The binder, an antibody Fv, covered a patch of β-strands and adjoining loops on the YcgL domain-containing protein Metal_3596 from Methylomicrobium. The strands presented aromatic and aliphatic side chains, with charged residues and accessible backbone groups nearby.

Target sequence: MHCFIYKSLQKQDLYLFLRNQDDFSCLPEALKASLGRMEFVFSLEVTPERKLASADPVSVINNLNERGYFLQLPPVLTKPATLQ

Starting Fv: VH: EVQLQQSGPELVQPGASVKISCKTSGYNITDLVIHWVKQSHGKSLEWIGGILLNLGIISYKQSFKDKATLTVDKSSSTAYMELNSLTSEDSAVYYCATKNLKYWGQGTLVTVSA VL: DILLTQSPAILSVSPGERVSFSCRASQSIGRSLHWFQQRINGSPRLLIEYASNLLSGIPSRFSGSGSGTDFTLTINSVESEDIADYYCQQSKGSPLTFGSGTKLEIK

Predicted starting complex, target first:
């Protein structure tokens, strides 16, 4: 599945995956308002086998299919062990 | 705001490997997408791939999947690109860039001897 | 891959002239088209992002326009410091791609 990743300029370490580029209309209005200005950072193919630091790729794909977006929250309490 | 300092020129023999460094300052490297770009002499720019450590994402242009390996060392704030099995086709200037290609390193010349 | 075609390969103009650079995409990329300047021995320098947004610190004589497949970079009054290669780049799709460039020369 191809998707588009955005980073919040207001909230640290917050990322948004969109199914469709620049299609923020799929977000609940309260979420859209709280995210503020977003900067496009990357596009990629997400498969069930793709490794992500703190997200389950199957869950990402399901959310993109069902809602058009996936929100990656800051990793304060869920941050994985430091990679080397 | 973000500064990128690359390692110096490399003169290497065919079949060897080279590892180019890109040291970042002014921003947390784990939140940066570090892009790598090839420019052969007198030619256009070609995107190699990008890495975003915070999400564990590494993406390559298909033609570079078996040629380049991208890594980031968080503790030294340095991104690396390793090029393997070098041929004369790999002779080029290699750039790192970030923030949607707004900030660029100074380039690293790689010359593969004939 | 999304192909970017720049034309012409070389533009030769006199100081003070208005010049335009053309970039055409092989498919619609909306406004996800960016313009770079590269002087001899220099790194690429981002001038314009998202078709028309001029970066801070870039002289106002530079402007960009277009959407979809056809894009234009314009220098209203060329100065000698503008001698460089100019590239367009798209961020709509992966892989990121660049045009082949247009060289600006001063007569």
């Amino acid at each position: 599945m191809h998707c588009f990743i955005y980073k919040s300029l207001q909230k640290q370490d917050l990322y948004l995956f969109l199914r469709n580029q620049d299609d923020f209309s799929c977000l609940p209005e309260a979420l859209k308002a709280s995210l503020g200005r977003m900067e496009f950072v990357f596009s990629l193919e997400v498969t069930p086998e793709r490794k992500l630091a703190s997200a389950d790729p199957v869950s990402v794909i399901n959310n993109l299919n069902e809602r058009g977006y996936f929100l990656q929250l800051p990793p304060v309490l869920t941050k994985p062990a430091t990679l080397q | 705001e973000v500064q990128l300092q690359q390692s110096g020129p490399e003169l290497v023999q065919p079949g060897a490997s080279v590892k180019i460094s890109c040291k970042t300052s002014g921003y947390n490297i784990t939140d940066l997408v570090i892009h790598w770009v090839k420019q052969s002499h007198g030619k256009s720019l070609e995107w190699i791939g990008g890495i975003l450590l915070n999400l564990g994402i590494i993406s390559y242009k298909q033609s570079f999947k078996d040629k380049a390996t991208l890594t980031v060392d968080k503790s030294s704030s340095t991104a690396y690109m390793e090029l393997n099995s070098l041929t004369s086709e790999d002779s080029a200037v290699y750039y790192c860039a970030t923030k949607n290609l707004k900030y660029w390193g100074q380039g690293t010349l790689v010359t593969v001897s004939a | 891959d999304i192909l970017l075609t720049q034309s012409p390969a070389i533009l030769s103009v006199s100081p003070g002239e208005r010049v335009s650079f053309s970039c055409r995409a092989s498919q619609s990329i909306g406004r996800s088209l960016h313009w770079f300047q590269q002087r001899i021995n220099g790194s690429p320098r981002l001038l314009i992002e998202y078709a028309s947004n001029l970066l801070s610190g870039i002289p106002s004589r530079f402007s960009g326009s277009g959407s979809g497949t056809d894009f234009t970079l314009t220098i209203n009054s060329v100065e000698s410091e503008d001698i460089a290669d100019y590239y367009c780049q798209q961020s709509k799709g992966s892989p990121l791609t660049f045009g082949s460039g247009t060289k600006l020369e001063i007569k």

Numbering ran sequentially along each chain and followed no antibody scheme. Nothing was measured at the bench: every structure and every effect on binding was a model's prediction.

At the start, heavy-chain V33, H35, W47, I57 and S59 gathered around target F42. Heavy-chain L52 and L55 lay against target Y15, while heavy-chain D31 and N54 sat near target D13. Each variant was built on and compared with the incumbent, the best design up to that point.

## Variant 1: light-chain Y50A

The swap removed a CDR-L2 ring that only grazed target F40. Against the incumbent, predicted binding was equivalent. The alanine made no lasting contact, which suggested that the ring had contributed little. The swap was not kept.

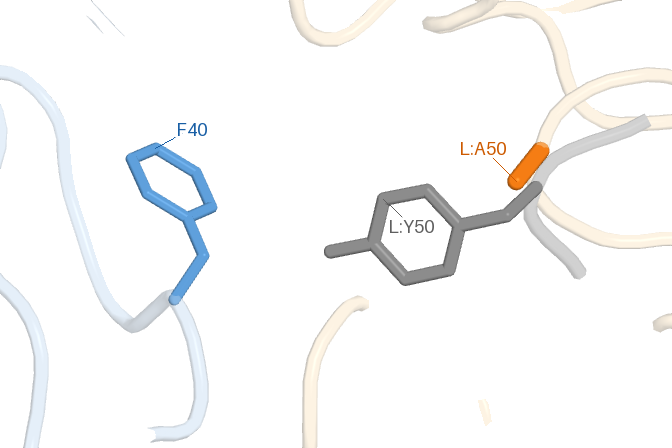
Light-chain Y50A beside target F40, with the old side chain in gray, the new one in orange and the target in blue. Each close-up shows one of several predicted models, with close polar atoms joined by dashes; a bond that most other predictions lack is treated as absent in the text.

## Variant 2: heavy-chain N100K, light-chain Y50W

Heavy-chain N100, in CDR-H3, hydrogen-bonded to the backbone of target F40, the residue that light-chain Y50 brushed. The pair was flagged as probably far looser than the incumbent and was dropped.

The model could not place this variant reliably, so no new contacts could be read. A lost backbone bond and crowding by tryptophan were both possible, and the variant did not separate them.

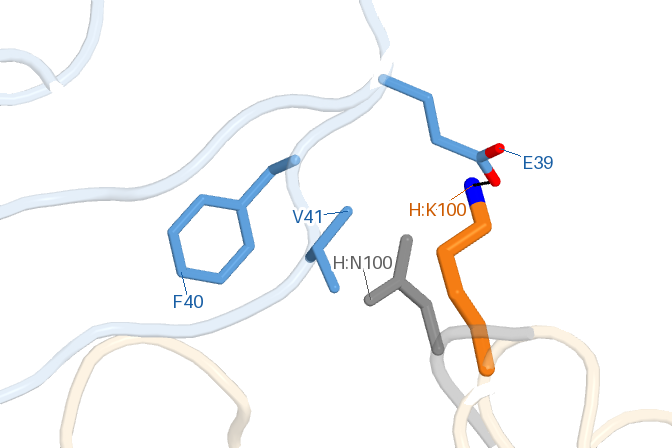
Heavy-chain N100K with target E39, F40 and V41.

## Variant 3: heavy-chain V33E, light-chain S32R

Heavy-chain V33, in CDR-H1, rested against target V41 and F42, while light-chain S32, in CDR-L1, just reached target Q21. Carrying both swaps, the binder was expected to attach far less firmly, and neither was kept.

No dependable pose emerged. Pressing a carboxylate against hydrophobic residues strips away its water without supplying a partner, a plausible cause here, although the arginine could also have been responsible.

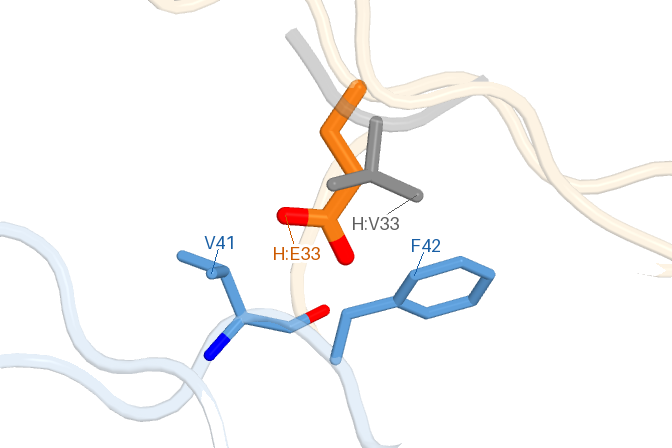
Heavy-chain V33E with target V41 and F42, the variant overlaid on the earlier design's pose.

## Variant 4: light-chain L55A

Light-chain L55, in CDR-L2, had no persistent contact with the target. Trimming it left predicted affinity essentially unaltered. The alanine found no partner either, consistent with a position outside the interface, and the incumbent stayed.

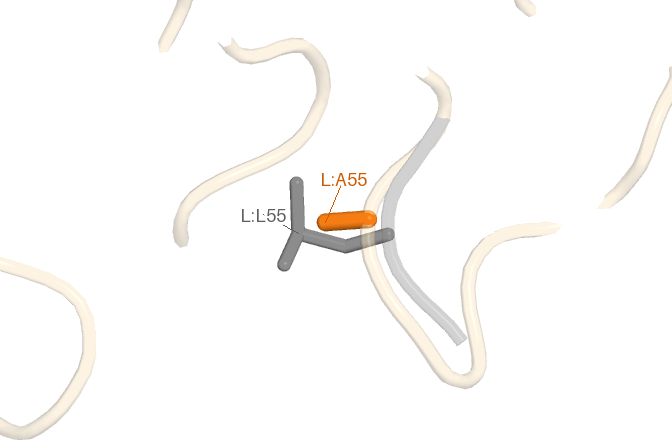
Light-chain L55A, with the old binder overlaid on the new pose and no target residue near enough to draw.

## Variant 5: light-chain S32G

This swap removed the small CDR-L1 side chain that skimmed target Q21. Modelled association was on par with the incumbent. Glycine held no steady contact, so the serine's light touch appeared dispensable. The swap was set aside.

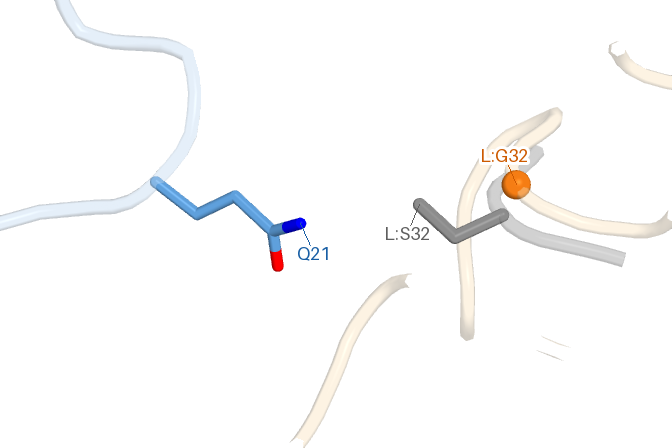
Light-chain S32G with target Q21.

## Variant 6: heavy-chain N100K

The lysine now came alone, replacing the asparagine that bonded to the backbone of target F40. Against the incumbent, predicted binding was weaker, and the asparagine stayed.

The pose was again uncertain, but this time the loss could be assigned to the lysine. A long, flexible, charged side chain was probably a poor substitute for a short amide positioned to meet the backbone.

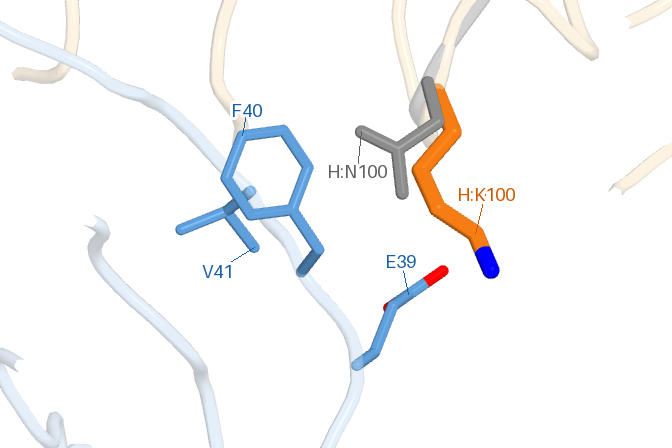
Heavy-chain N100K with target E39, F40 and V41, the variant overlaid on the earlier design's pose.

## Variant 7: light-chain S91N

Light-chain S91, in CDR-L3, made only glancing contact with target Q21 and F40. The swap was flagged as probably tighter, and the variant became the incumbent.

The asparagine packed against target F40. Its slightly greater reach seemed to fill a gap beside the ring while keeping the position polar.

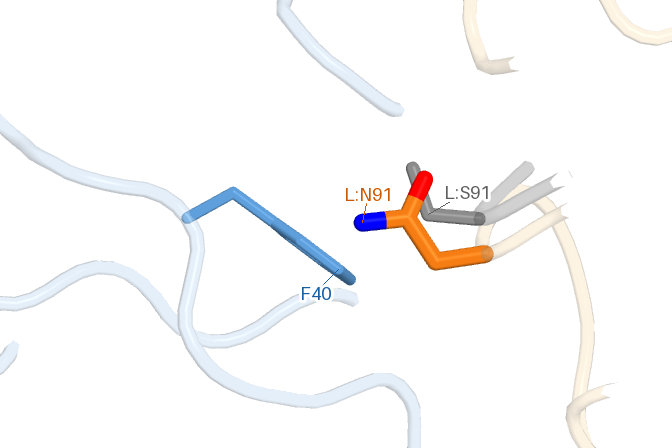
Light-chain S91N with target F40.

## Variant 8: light-chain K92F

The next CDR-L3 residue, light-chain K92, leaned on target Q21. Carrying phenylalanine there, the binder was expected to attach about as firmly, and the incumbent stood.

The ring lay against target Q21 and D22, a backbone hydrogen bond formed with Q21, and the pose shifted. Heavy-chain S59 gained a bond to the backbone of target S43, and heavy-chain N100 engaged target E39. However, heavy-chain V33 and H35 came off target F42, and heavy-chain D31 stopped packing against target K7. The gains and losses apparently cancelled.

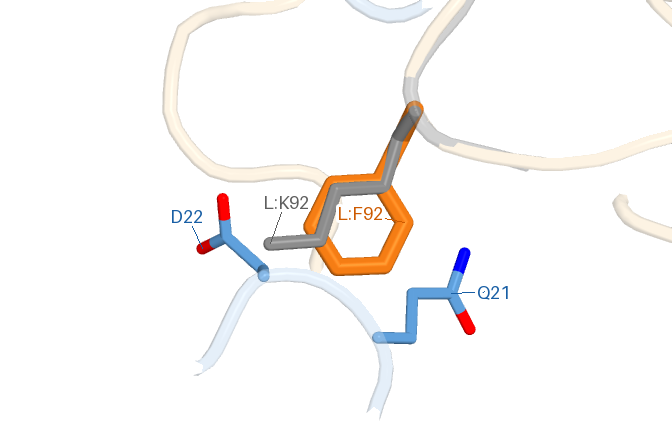
Light-chain K92F with target Q21 and D22, the old binder overlaid on the new pose.

## Variant 9: light-chain S94L

Light-chain S94, also in CDR-L3, shared a backbone hydrogen bond with target S43. The change did not appreciably alter computed affinity and was not kept.

Leucine settled against target F42 and S43, but hydrogen bonds from heavy-chain D31 to target Y15 and from heavy-chain I58 to target R50 disappeared. The added hydrophobic contact seemed only to offset the polar losses.

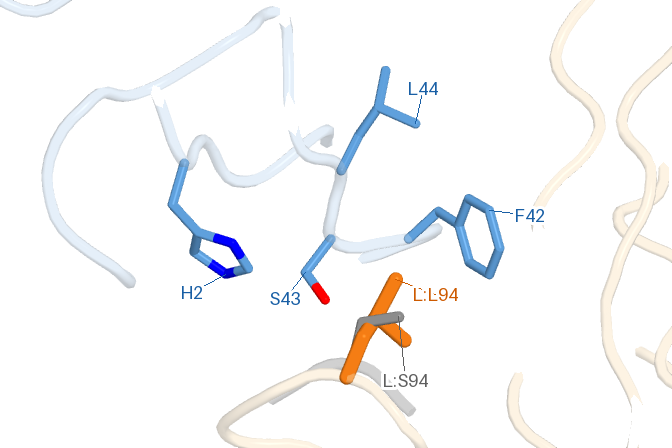
Light-chain S94L with target H2, F42, S43 and L44.

## Variant 10: heavy-chain L53R

Heavy-chain L53 sat between contacting residues of CDR-H2 but had no steady partner itself. With arginine there, modelled association matched the incumbent's. The new side chain also failed to engage the target, so its charge probably had little to act on. Leucine was retained.

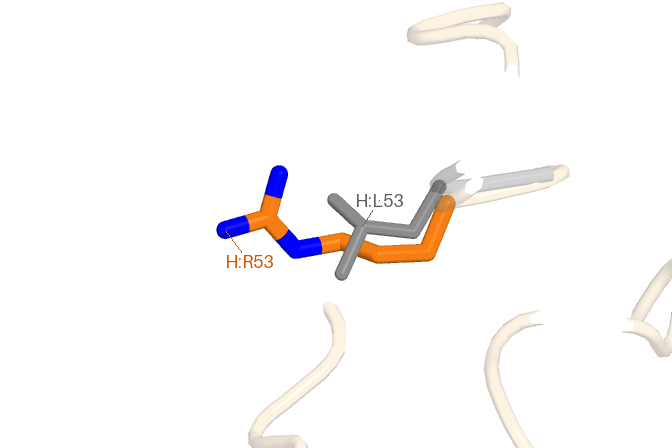
Heavy-chain L53R, with no target residue close enough to show.

## Variant 11: light-chain Y50S

Light-chain Y50 still only grazed target F40. Serine versus the incumbent was predicted to be equivalent. Like alanine earlier, it made no lasting contact, reinforcing the inference that the ring mattered little in this pose. The tyrosine stayed.

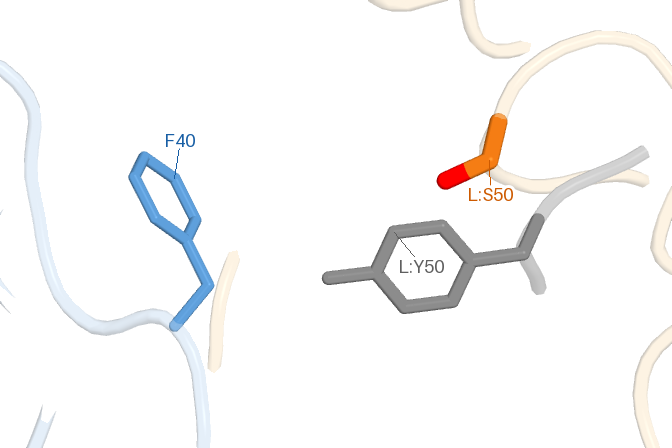
Light-chain Y50S with target F40.

## Variant 12: heavy-chain L55F, light-chain Y50E

Heavy-chain L55, in CDR-H2, nestled among target I5, Y15, F17 and Q72 and bonded backbone to backbone with target A53. Light-chain Y50 lay at the fringe of target F40. The pair was flagged as probably far looser than the incumbent and was discarded.

The model gave no trustworthy placement. A rigid ring may have overfilled the leucine's site, or the new acid may have been unwelcome near target E39 and F40. Tolerance of alanine and serine at light-chain position 50 did not establish tolerance of a charge.

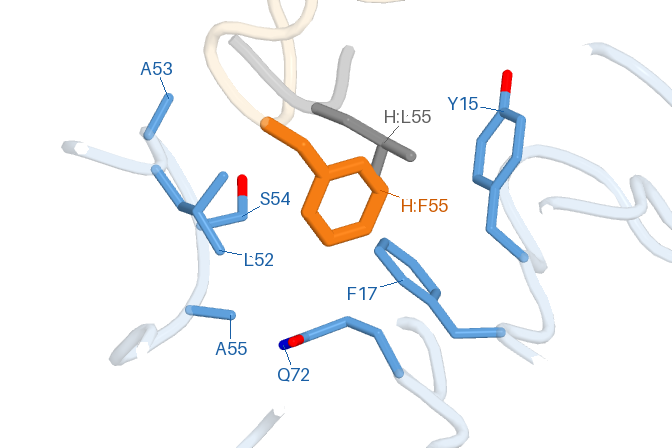
Heavy-chain L55F with target Y15, F17, L52, A53, S54, A55 and Q72.

## Variant 13: heavy-chain T30N and D31E

In CDR-H1, heavy-chain T30 brushed target Y15. Heavy-chain D31 packed and formed a salt bridge with target K7 and hydrogen-bonded to target Y15, but lay near the like charge of target D13. Together the swaps decreased predicted affinity, and both were dropped.

The asparagine had no stable contact, and the glutamate scarcely reached target K7. Heavy-chain L52 gained contact with target F42, but heavy-chain L55 left target I5 and heavy-chain N100 lost its bond to target F40. The longer acid may have disturbed a closely fitted polar network, though neither swap was tested alone.

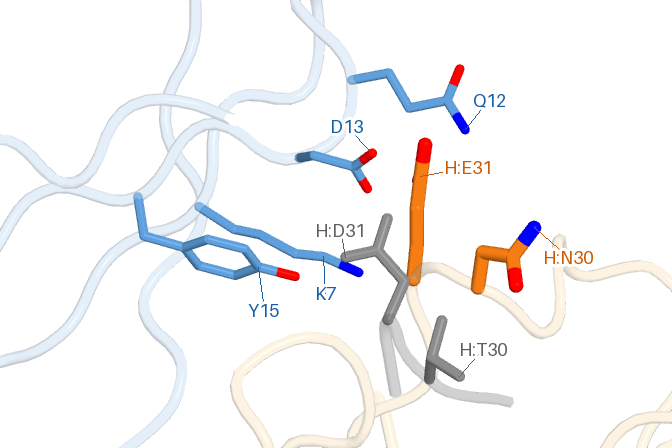
Heavy-chain D31E and T30N with target K7, Q12, D13 and Y15.

## Variant 14: heavy-chain N100Y

An aromatic ring replaced the CDR-H3 amide that bonded to the backbone of target F40. Computed association was disfavored relative to the incumbent, which remained in place.

Tyrosine lay against target E39 and F40 without making that bond. Taken with the lysine result, this suggested that a compact hydrogen-bonding group suited the site better than added bulk.

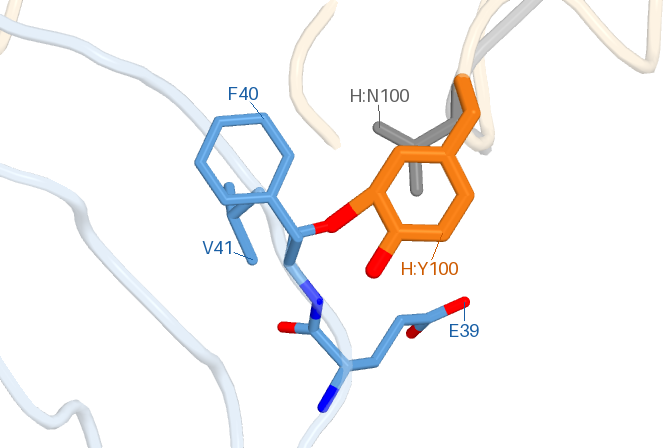
Heavy-chain N100Y with target E39, F40 and V41.

## Variant 15: heavy-chain N54R, light-chain K92F

Heavy-chain N54, in CDR-H2, hydrogen-bonded to target D13 and Y15 and rested on the latter. Light-chain K92 lay against target Q21. Carrying both swaps, the binder was expected to attach more firmly, and it became the incumbent.

Arginine formed a salt bridge with target D13 while staying against Y15, and phenylalanine repeated its earlier contacts with target Q21 and D22. In the shifted pose, heavy-chain L52 reached target F42, and heavy-chain I57 reached target I5 and F17. Heavy-chain D31 lost its packing with target K7 and its bond to target Y15, and heavy-chain V33 left target F42.

Because light-chain K92F alone had been neutral, the new charge pair was the likelier source of the gain. Whether arginine needed the phenylalanine alongside it remained untested.

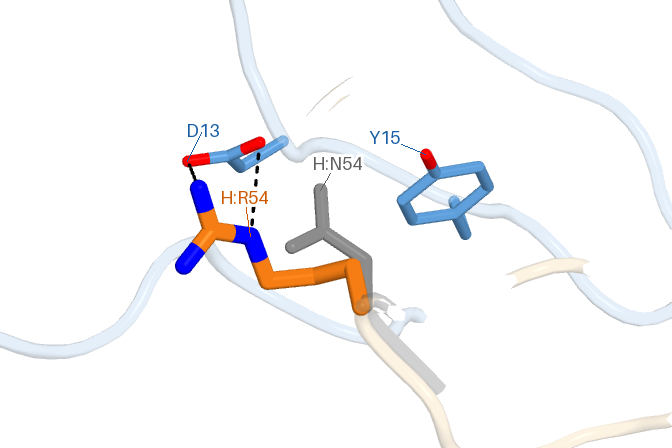
Heavy-chain N54R with target D13 and Y15.

## Variant 16: heavy-chain D31Y

Heavy-chain D31 now hydrogen-bonded to target Q12 and still sat close to the negative charge of target D13. Against the incumbent, predicted binding was stronger, and the swap was kept.

Tyrosine packed against target D13. Heavy-chain V33 regained target F42 and heavy-chain R54 bonded to target S54, while heavy-chain L52 left target F42 and heavy-chain I57 left target F17 and L52. Exchanging repulsion for neutral contact probably helped. The glutamate tried earlier had preserved the negative charge.

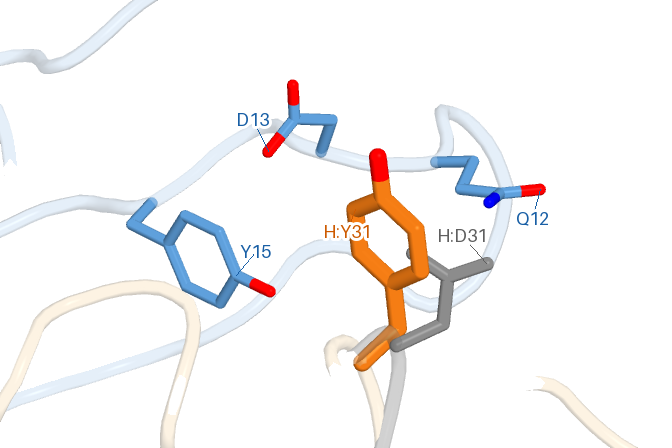
Heavy-chain D31Y with target Q12, D13 and Y15.

## The resulting design

The best design was variant 16, carrying light-chain S91N and K92F with heavy-chain N54R and D31Y. It was predicted to bind far better than the start, and its interface was modelled with confidence.

Final Fv: VH: EVQLQQSGPELVQPGASVKISCKTSGYNITYLVIHWVKQSHGKSLEWIGGILLRLGIISYKQSFKDKATLTVDKSSSTAYMELNSLTSEDSAVYYCATKNLKYWGQGTLVTVSA VL: DILLTQSPAILSVSPGERVSFSCRASQSIGRSLHWFQQRINGSPRLLIEYASNLLSGIPSRFSGSGSGTDFTLTINSVESEDIADYYCQQNFGSPLTFGSGTKLEIK

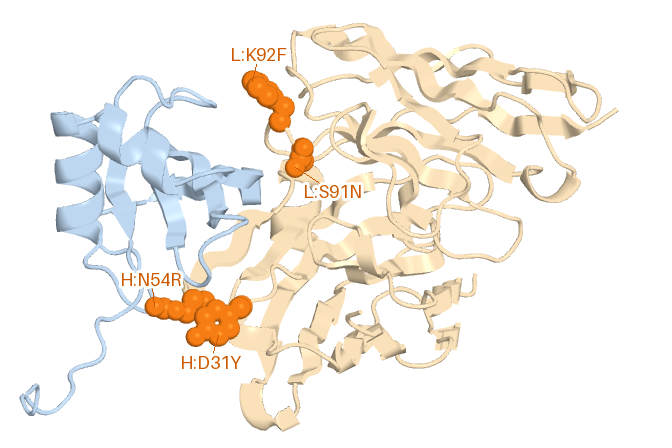
The whole final complex, with the target in pale blue, the binder in pale orange and the side chains that differ from the start as orange spheres.

## What the predictions favored

The favored designs kept a hydrophobic center. Heavy-chain V33, W47 and I57 covered target F42, heavy-chain L52 and L55 covered target Y15, and light-chain L96 met target F40. Hydrogen bonds involving backbone groups tied heavy-chain L55 to target A53, heavy-chain I58 to target R50, and both heavy-chain S59 and light-chain S94 to target S43.

Around target D13, the predictions favored a positive side chain at heavy-chain 54 and a neutral aromatic at heavy-chain 31. Short amides suited heavy-chain 100 and light-chain 91. Both had engaged target F40, although in the final pose the former bonded to target E39, as did light-chain Y50, and the latter was not among the main contacts. Phenylalanine at light-chain 92 covered target Q21 and D22 but brought no gain by itself.

The predictions argued against lysine or tyrosine at heavy-chain 100 and against keeping an acid beside target D13. A charge at heavy-chain 33 and a ring at heavy-chain 55 were also suspect, though each appeared only in a paired swap. Single swaps that left a side chain out of contact with the target offered no predicted benefit.